The starting design was a nanobody (VHH) directed against a predicted acetyltransferase.

Target sequence: MSHDGSAMNEAPAAPTVIRNDERNRYELKDGDELAGFAVFELSEGGRIAFTHTQIDKAFRGRGFGDIIASESLADAARRGETIVPLCPFIASYLKDHEVPGGVIDWPDESDAQESATTGESAG

Starting nanobody: QVQLVESGGGVVQAGGSLRLSCAASGSLDNILRLAWYRQAPGNVRRLVAAIIVGGGYTNYEDSVRGRFTISRDNAENTVSLQMNSLKPEDTAIYYCNVLQEQEGEIGLEESWGQGTQVTVSS

Structure prediction before any mutation:
């Protein structure tokens, strides 16, 4: 079998996570390839709302979702930003993981109920 | 390839109300967020209100919470911003915004309206 550990030492480096303020997202890159991103919106008072997280299908199953969540949330915390988890993936991540030094402003159930009662038909 | 048509901007006295409307048409699949932004003179464009489709949450700038209400009419593909108790500091160009997941490959499509002026006089 061709399982040779020596040759595997040239495998791609671990993915990197960088913040792209021009596109309002953290980007996860595997080498030169964009493998995923976490979209955010900045607001007054130093708040950063995470609204959507996407990992390319070609890169799924490699733990990249947890990496982009952990790295982006840690970076936001280091910047002193208050994290607002509006994306289901980031919200789920934060229920199982702590962000050292991070301040989390959880969305309130009244905000969710308010959205659900407006713009929908009765029935 | 989403087209956004805004209406409802204008001049109103402080304490008054105004309702902005944004009609969305075109390829409306995979919507992730529907939002209103505003840009006051000399400032950057900032989020006012958003509906996060995947989570079912609304997100409001603190200065408008309790006064503004974002809503969506799925049957009419319309996003509205009801603005009550308006203040002079609410004067700005208001922009409708839609964020969608791209088809076929990783990426996002962001669409903007042309903006509508809201002026609140004292």
């Amino acid at each position: 079998m061709s399982h040779d550990g020596s040759a595997m030492n040239e495998a791609p480096a671990a993915p990197t996570v960088i913040r792209n303020d021009e596109r309002n997202r953290y980007e996860l890159k595997d080498g030169d390839e964009l493998a995923g991103f976490a979209v955010f919106e900045l607001s007054e008072g130093g708040r950063i709302a995470f609204t959507h997280t996407q990992i390319d299908k070609a890169f799924r199953g490699r733990g990249f979702g947890d990496i982009i969540a952990s790295e982006s949330l840690a970076d936001a915390a280091r910047r002193g930003e208050t994290i607002v988890p509006l994306c289901p993936f980031i919200a789920s991540y934060l229920k199982d993981h702590e962000v050292p030094g991070g301040v989390i402003d959880w969305p309130d159930e009244s905000d969710a109920q308010e959205s659900a009662t407006t713009g929908e038909s009765a029935g | 390839q989403v087209q956004l048509v805004e209406s409802g901007g204008g001049v109103v006295q402080a304490g008054g109300s105004l309702r902005l409307s944004c009609a969305a048409s075109g390829s409306l699949d995979n919507i992730l967020r529907l939002a209103w932004y505003r840009q006051a003179p000399g400032n950057v464009r900032r989020l006012v209100a958003a509906i996060i489709v995947g989570g079912g949450y609304t997100n409001y700038e603190d200065s408008v919470r309790g006064r503004f209400t974002i809503s969506r009419d799925n049957a009419e593909n319309t996003v509205s911003l009801q603005m009550n108790s308006l203040k002079p500091e609410d004067t700005a160009i208001y922009y409708c915004n839609v964020l969608q997941e791209q088809e076929g490959e990783i990426g996002l499509e962001e669409s903007w309206g042309q903006g509508t002026q809201v002026t609140v006089s004292s």

Residues were numbered sequentially along each chain, without an antibody numbering scheme. All structures and binding outcomes were computational estimates, and none was measured.

The nanobody lay across the target's strands. In CDR3, I106 and L108 rested against target F37, while E101 and the backbone of G107 hydrogen-bonded to target Q54. In CDR1, L32 met target H52 and R33 formed a salt bridge with target E41, which also accepted a hydrogen bond from framework Y37. CDR2 covered target T51 and L86 and reached the helix bearing A112 and S115.

Under Y57I and I106L together, the interface was predicted to become weaker. In the parent sequence, Y57 had lain against target P107 and A112, and I106 against target G36, F37, Q54 and D56. The mutant could not be placed reliably, and the effect of removing the aromatic ring could not be separated from that of altering the branching at 106.

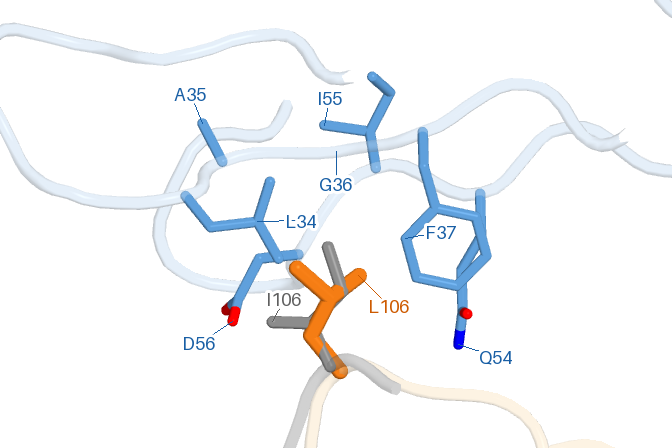
I106L is shown near target G36, F37, Q54 and D56, with the old side chain gray, the new one orange and target residues blue. In every panel, a dashed line is a polar contact in that particular model; the description keeps to bonds found in a majority of the models.

In the presence of R33F and G107R, modelled binding appeared greatly diminished. No dependable pose emerged. Phenylalanine could not replace the salt bridge from R33 to target E41, and arginine may have crowded the spot where the G107 backbone bonded to target Q54. Either mutation could have been responsible.

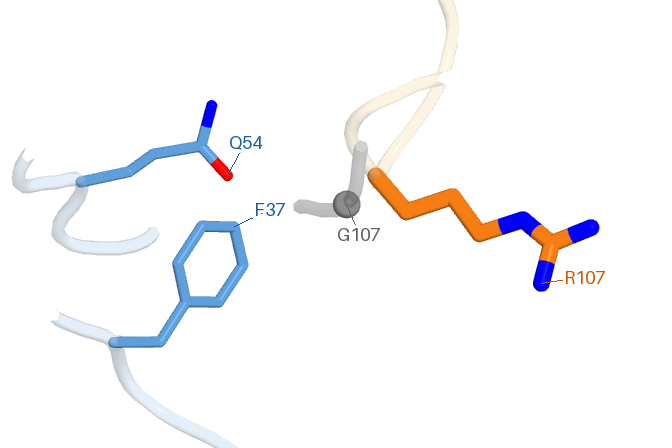
G107R is laid onto the parent pose beside target F37 and Q54.

The L108F mutant was classified computationally as strongly affinity-reducing. Leucine had contacted target F37, whereas the mutant had no well-defined binding mode. Since both side chains are hydrophobic, the site probably depended on size and shape, with too little room for a rigid ring.

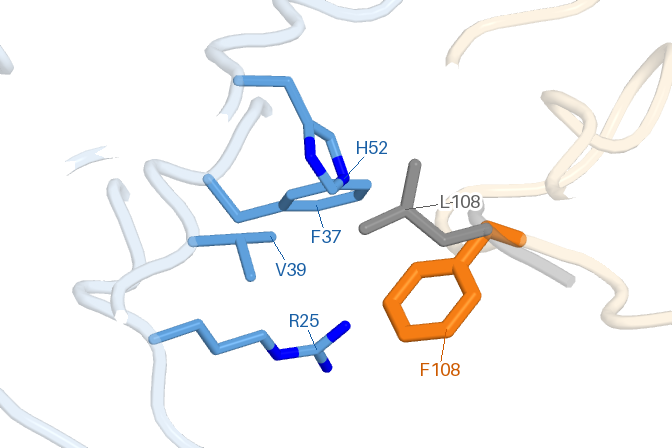
L108F is shown with target R25, F37, V39 and H52.

Under L32Y, the interface was expected to become much weaker. The CDR1 leucine had sat against target H52, and with tyrosine the nanobody's placement became uncertain. A longer side chain with a polar tip may have fitted this contact poorly.

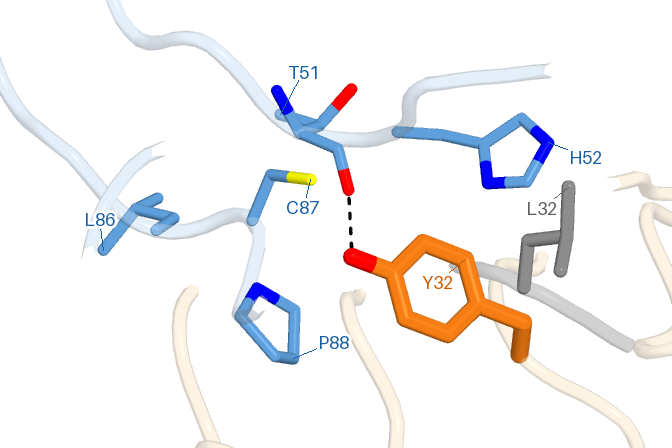
L32Y is shown with target T51, H52, L86, C87 and P88.

With I52T present, predicted binding fell sharply. The CDR2 isoleucine had covered target T51 and L86, and no reliable complex was obtained with threonine. The mutation kept the β-branch but shortened the side chain and added a hydroxyl, suggesting that nonpolar bulk mattered here.

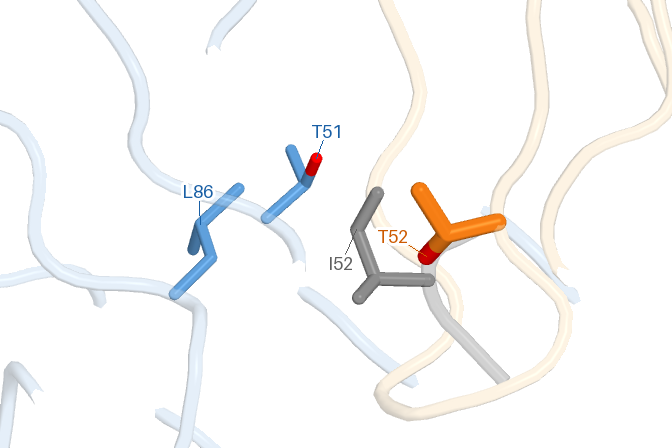
I52T is shown beside target T51 and L86.

The Y57D design was classed as greatly reducing predicted affinity. It lacked the ring that had met target P107 and A112, and its pose was unresolved. Lost packing was a plausible cause, perhaps compounded by repulsion between the new carboxylate and nearby target D111.

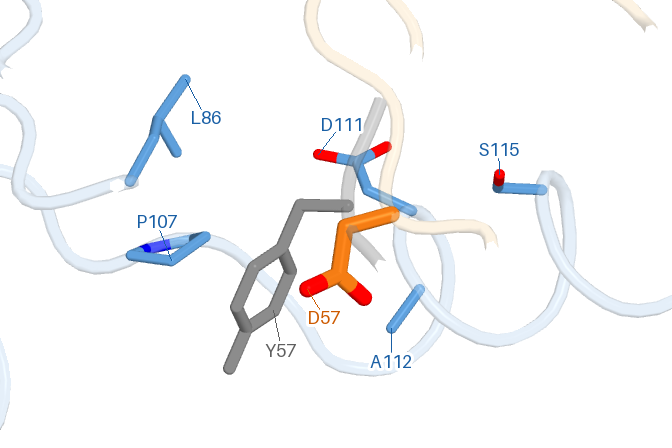
Y57D is laid onto the parent pose near target L86, P107, D111, A112 and S115.

Under Y57V and T58W, the modelled interface became neither clearly stronger nor weaker, and the parent sequence was retained. In a shifted pose, V57 contacted target L86 instead of P107 and A112. Binder T58 had bonded to the backbone of target D111 and touched target S115, but W58 found no consistent partner, and binder E101 stopped packing against target Q54. The new hydrophobic contact may have offset these losses.

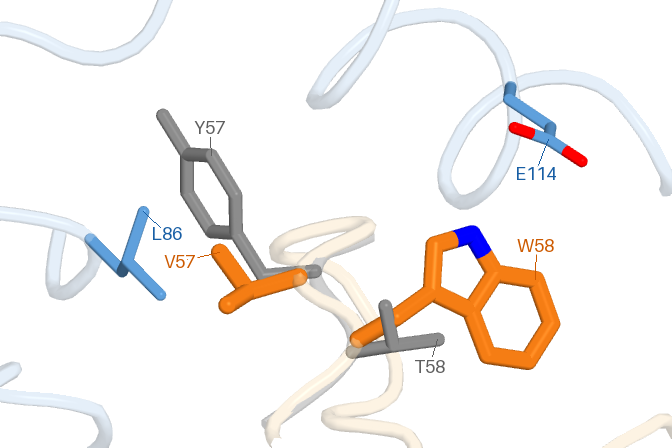
Y57V and T58W are shown with target L86 and E114, with the old binder laid onto the new pose.

In the presence of G54R and L99Y, computed binding appeared severely diminished. G54 in CDR2 had only grazed target P88, as had L99 in CDR3 with target V39. The mutant gave no trustworthy pose, and such light contacts did not explain the loss, although either larger side chain might have lacked room.

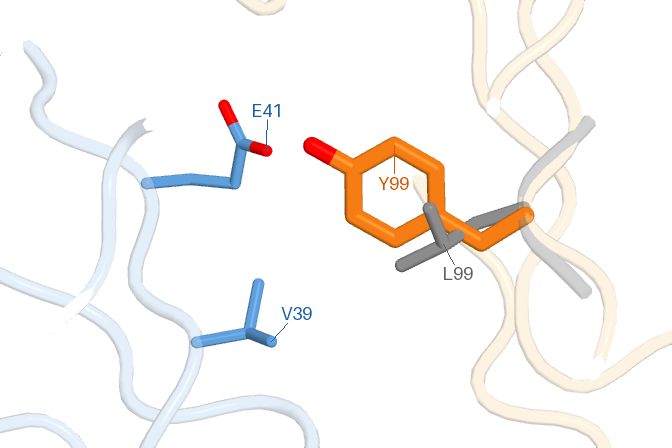
L99Y is laid onto the parent pose beside target V39 and E41.

The mutant combining I106L and L108E was predicted to be strongly affinity-reducing. Both original side chains had leaned on target F37, and their replacements could not be located with confidence. Placing a charged glutamate against that ring was a likely penalty, although I106L was never tested alone and may have contributed.

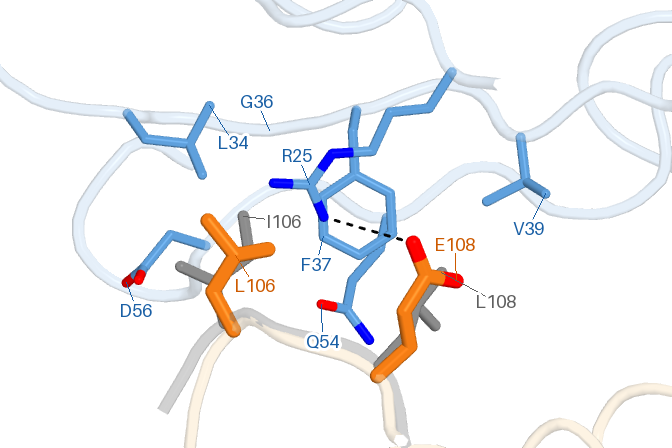
I106L and L108E are shown with target R25, G36, F37, V39, Q54 and D56.

Under E105K and I106F, the interface was predicted to become stronger, and this design became the parent sequence. F106 kept the isoleucine's contacts with target G36, F37, Q54 and D56 and extended to L34, A35 and I55. Binder E105 had lacked a stable partner, and K105 only brushed target Q54. The pose shifted, removing the packing of binder Y57 against target A112 and of binder E101 against target Q54. The ring's broad coverage of the strands offered a plausible explanation, but neither mutation was isolated.

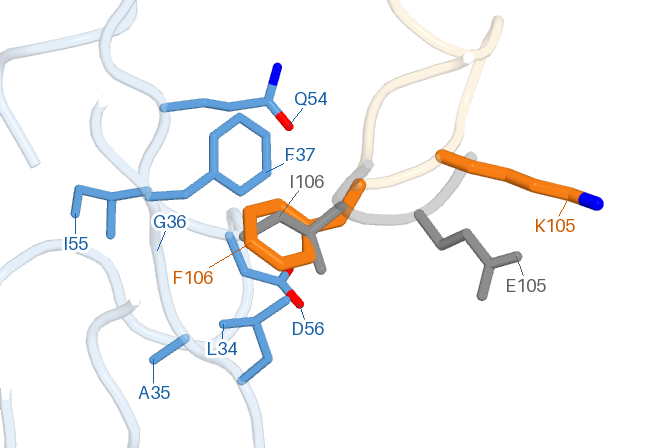
E105K and I106F are shown with target L34, A35, G36, F37, Q54, I55 and D56.

In the presence of R33E, predicted binding appeared far weaker than that of the new parent sequence. Arginine had paired with target E41, and reversing its charge left no credible pose. An attraction had presumably become a repulsion, consistent with the earlier loss in the design containing R33F.

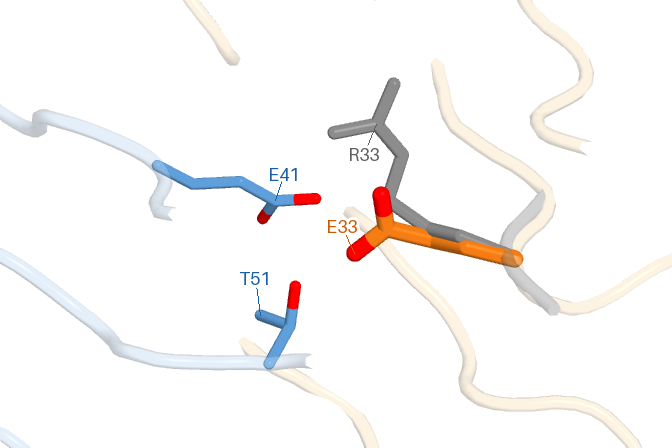
R33E is laid onto the parent pose beside target E41 and T51.

The Y57W mutant was classified computationally as strongly affinity-enhancing and was carried forward. In the parent sequence, Y57 had come to rest on target L86. Tryptophan kept that contact and also reached target E41, S43 and A49, while the pose shifted and binder N59 gained a hydrogen bond to target E41. The larger indole probably bridged the loop residue and the adjacent strands more fully than tyrosine or, in the earlier design, valine.

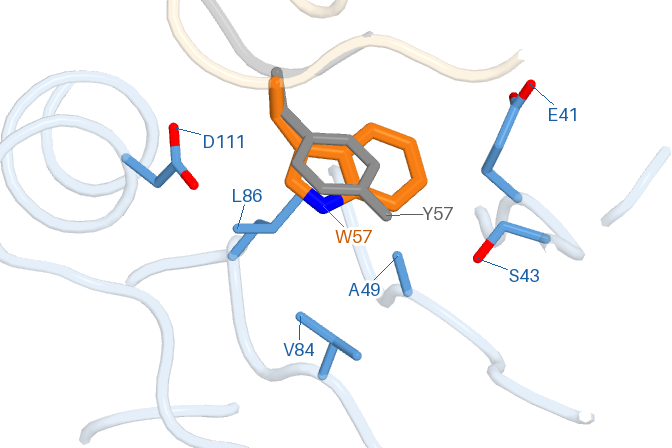
Y57W is shown with target E41, S43, A49 and L86, with the old binder laid onto the new pose.

Under A50V and L108G, the interface was expected to weaken greatly. A50 in CDR2 had made only marginal contact with target E41, L108 had lain against target F37, and the mutant's position was indeterminate. Glycine removed a hydrophobic contact and may have loosened CDR3, but crowding by valine could not be excluded.

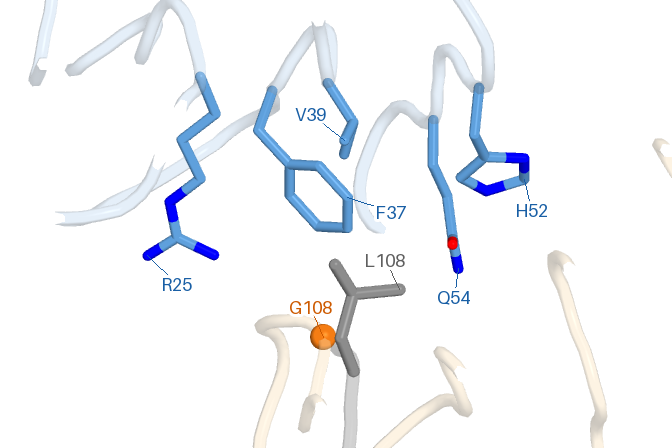
L108G is shown with target R25, F37, V39, H52 and Q54.

In the presence of G55Y, modelled binding appeared enhanced, and the mutation joined the parent sequence. The CDR2 glycine had made no persistent contact, whereas tyrosine settled against target L86. Its ring probably buried more of the hydrophobic patch already engaged by binder W57.

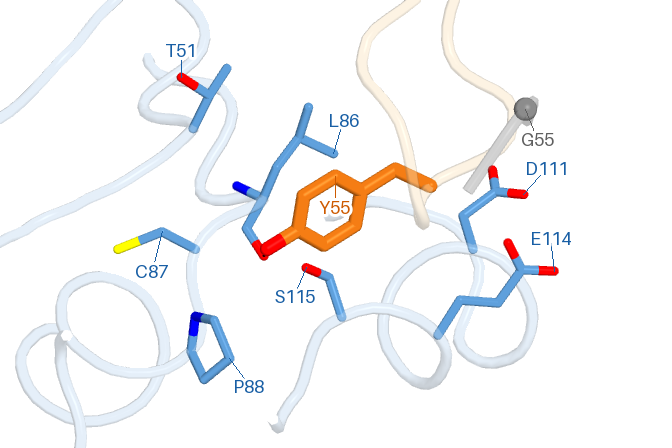
G55Y is shown with target T51, L86, C87 and P88, with the old binder laid onto the new pose.

The L28T mutant was predicted to be roughly affinity-neutral and was not retained. Neither residue at this CDR1 position engaged the target consistently. The pose nevertheless shifted: binder I52 exchanged packing against target E41 for L86, and binder Y55 reached target P107. These rearrangements apparently made little net difference.

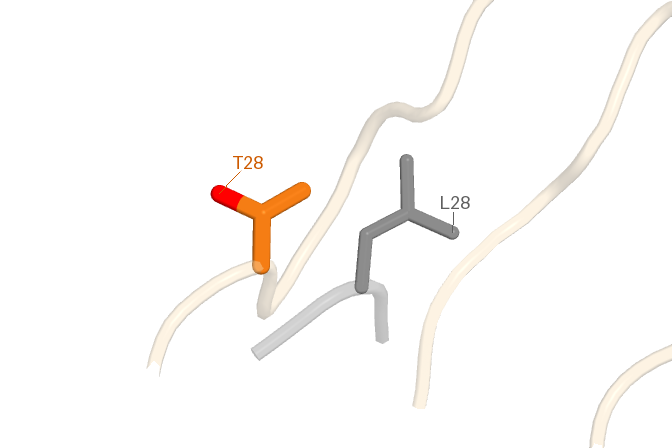
L28T is shown with no target residue close enough to be drawn.

The best design overall carried G55Y, Y57W, E105K and I106F. Its interface was modelled with confidence, and its predicted binding was far better than that of the starting design.

Final nanobody: QVQLVESGGGVVQAGGSLRLSCAASGSLDNILRLAWYRQAPGNVRRLVAAIIVGYGWTNYEDSVRGRFTISRDNAENTVSLQMNSLKPEDTAIYYCNVLQEQEGKFGLEESWGQGTQVTVSS

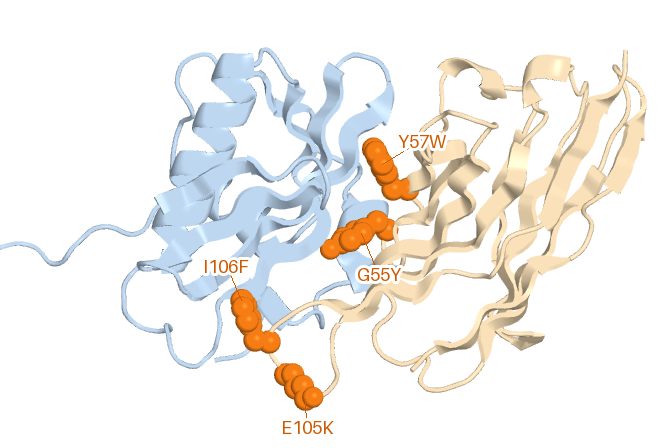
The whole final complex is shown with the target pale blue, the binder pale orange and side chains that differ from the start as orange spheres.

Taken together, the predictions favored two hydrophobic contact regions around a polar anchor. Near target L86, they favored aromatic side chains at binder positions 55 and 57, particularly tryptophan at 57, alongside a nonpolar I52. Near target F37, they favored binder F106 (tested only with K105) and leucine at 108, with G107 keeping its backbone hydrogen bond to target Q54. Between these regions, target E41 was matched by the binder's positively charged R33 and hydrogen-bonding N59, while binder L32 covered target H52. Binder E101 also met H52 and framework R65 paired with target E44, though neither binder position was varied.

The predictions disfavored acidic residues at binder positions 33 and 57, threonine at 52, and the aromatic replacements tried for L32 and L108. Designs with glutamate or glycine at 108, or larger residues at 50, 54, 99 or 107, also fared poorly, although these mutations were seen only in pairs. Added bulk was therefore favored selectively, where a ring could spread over additional target surface.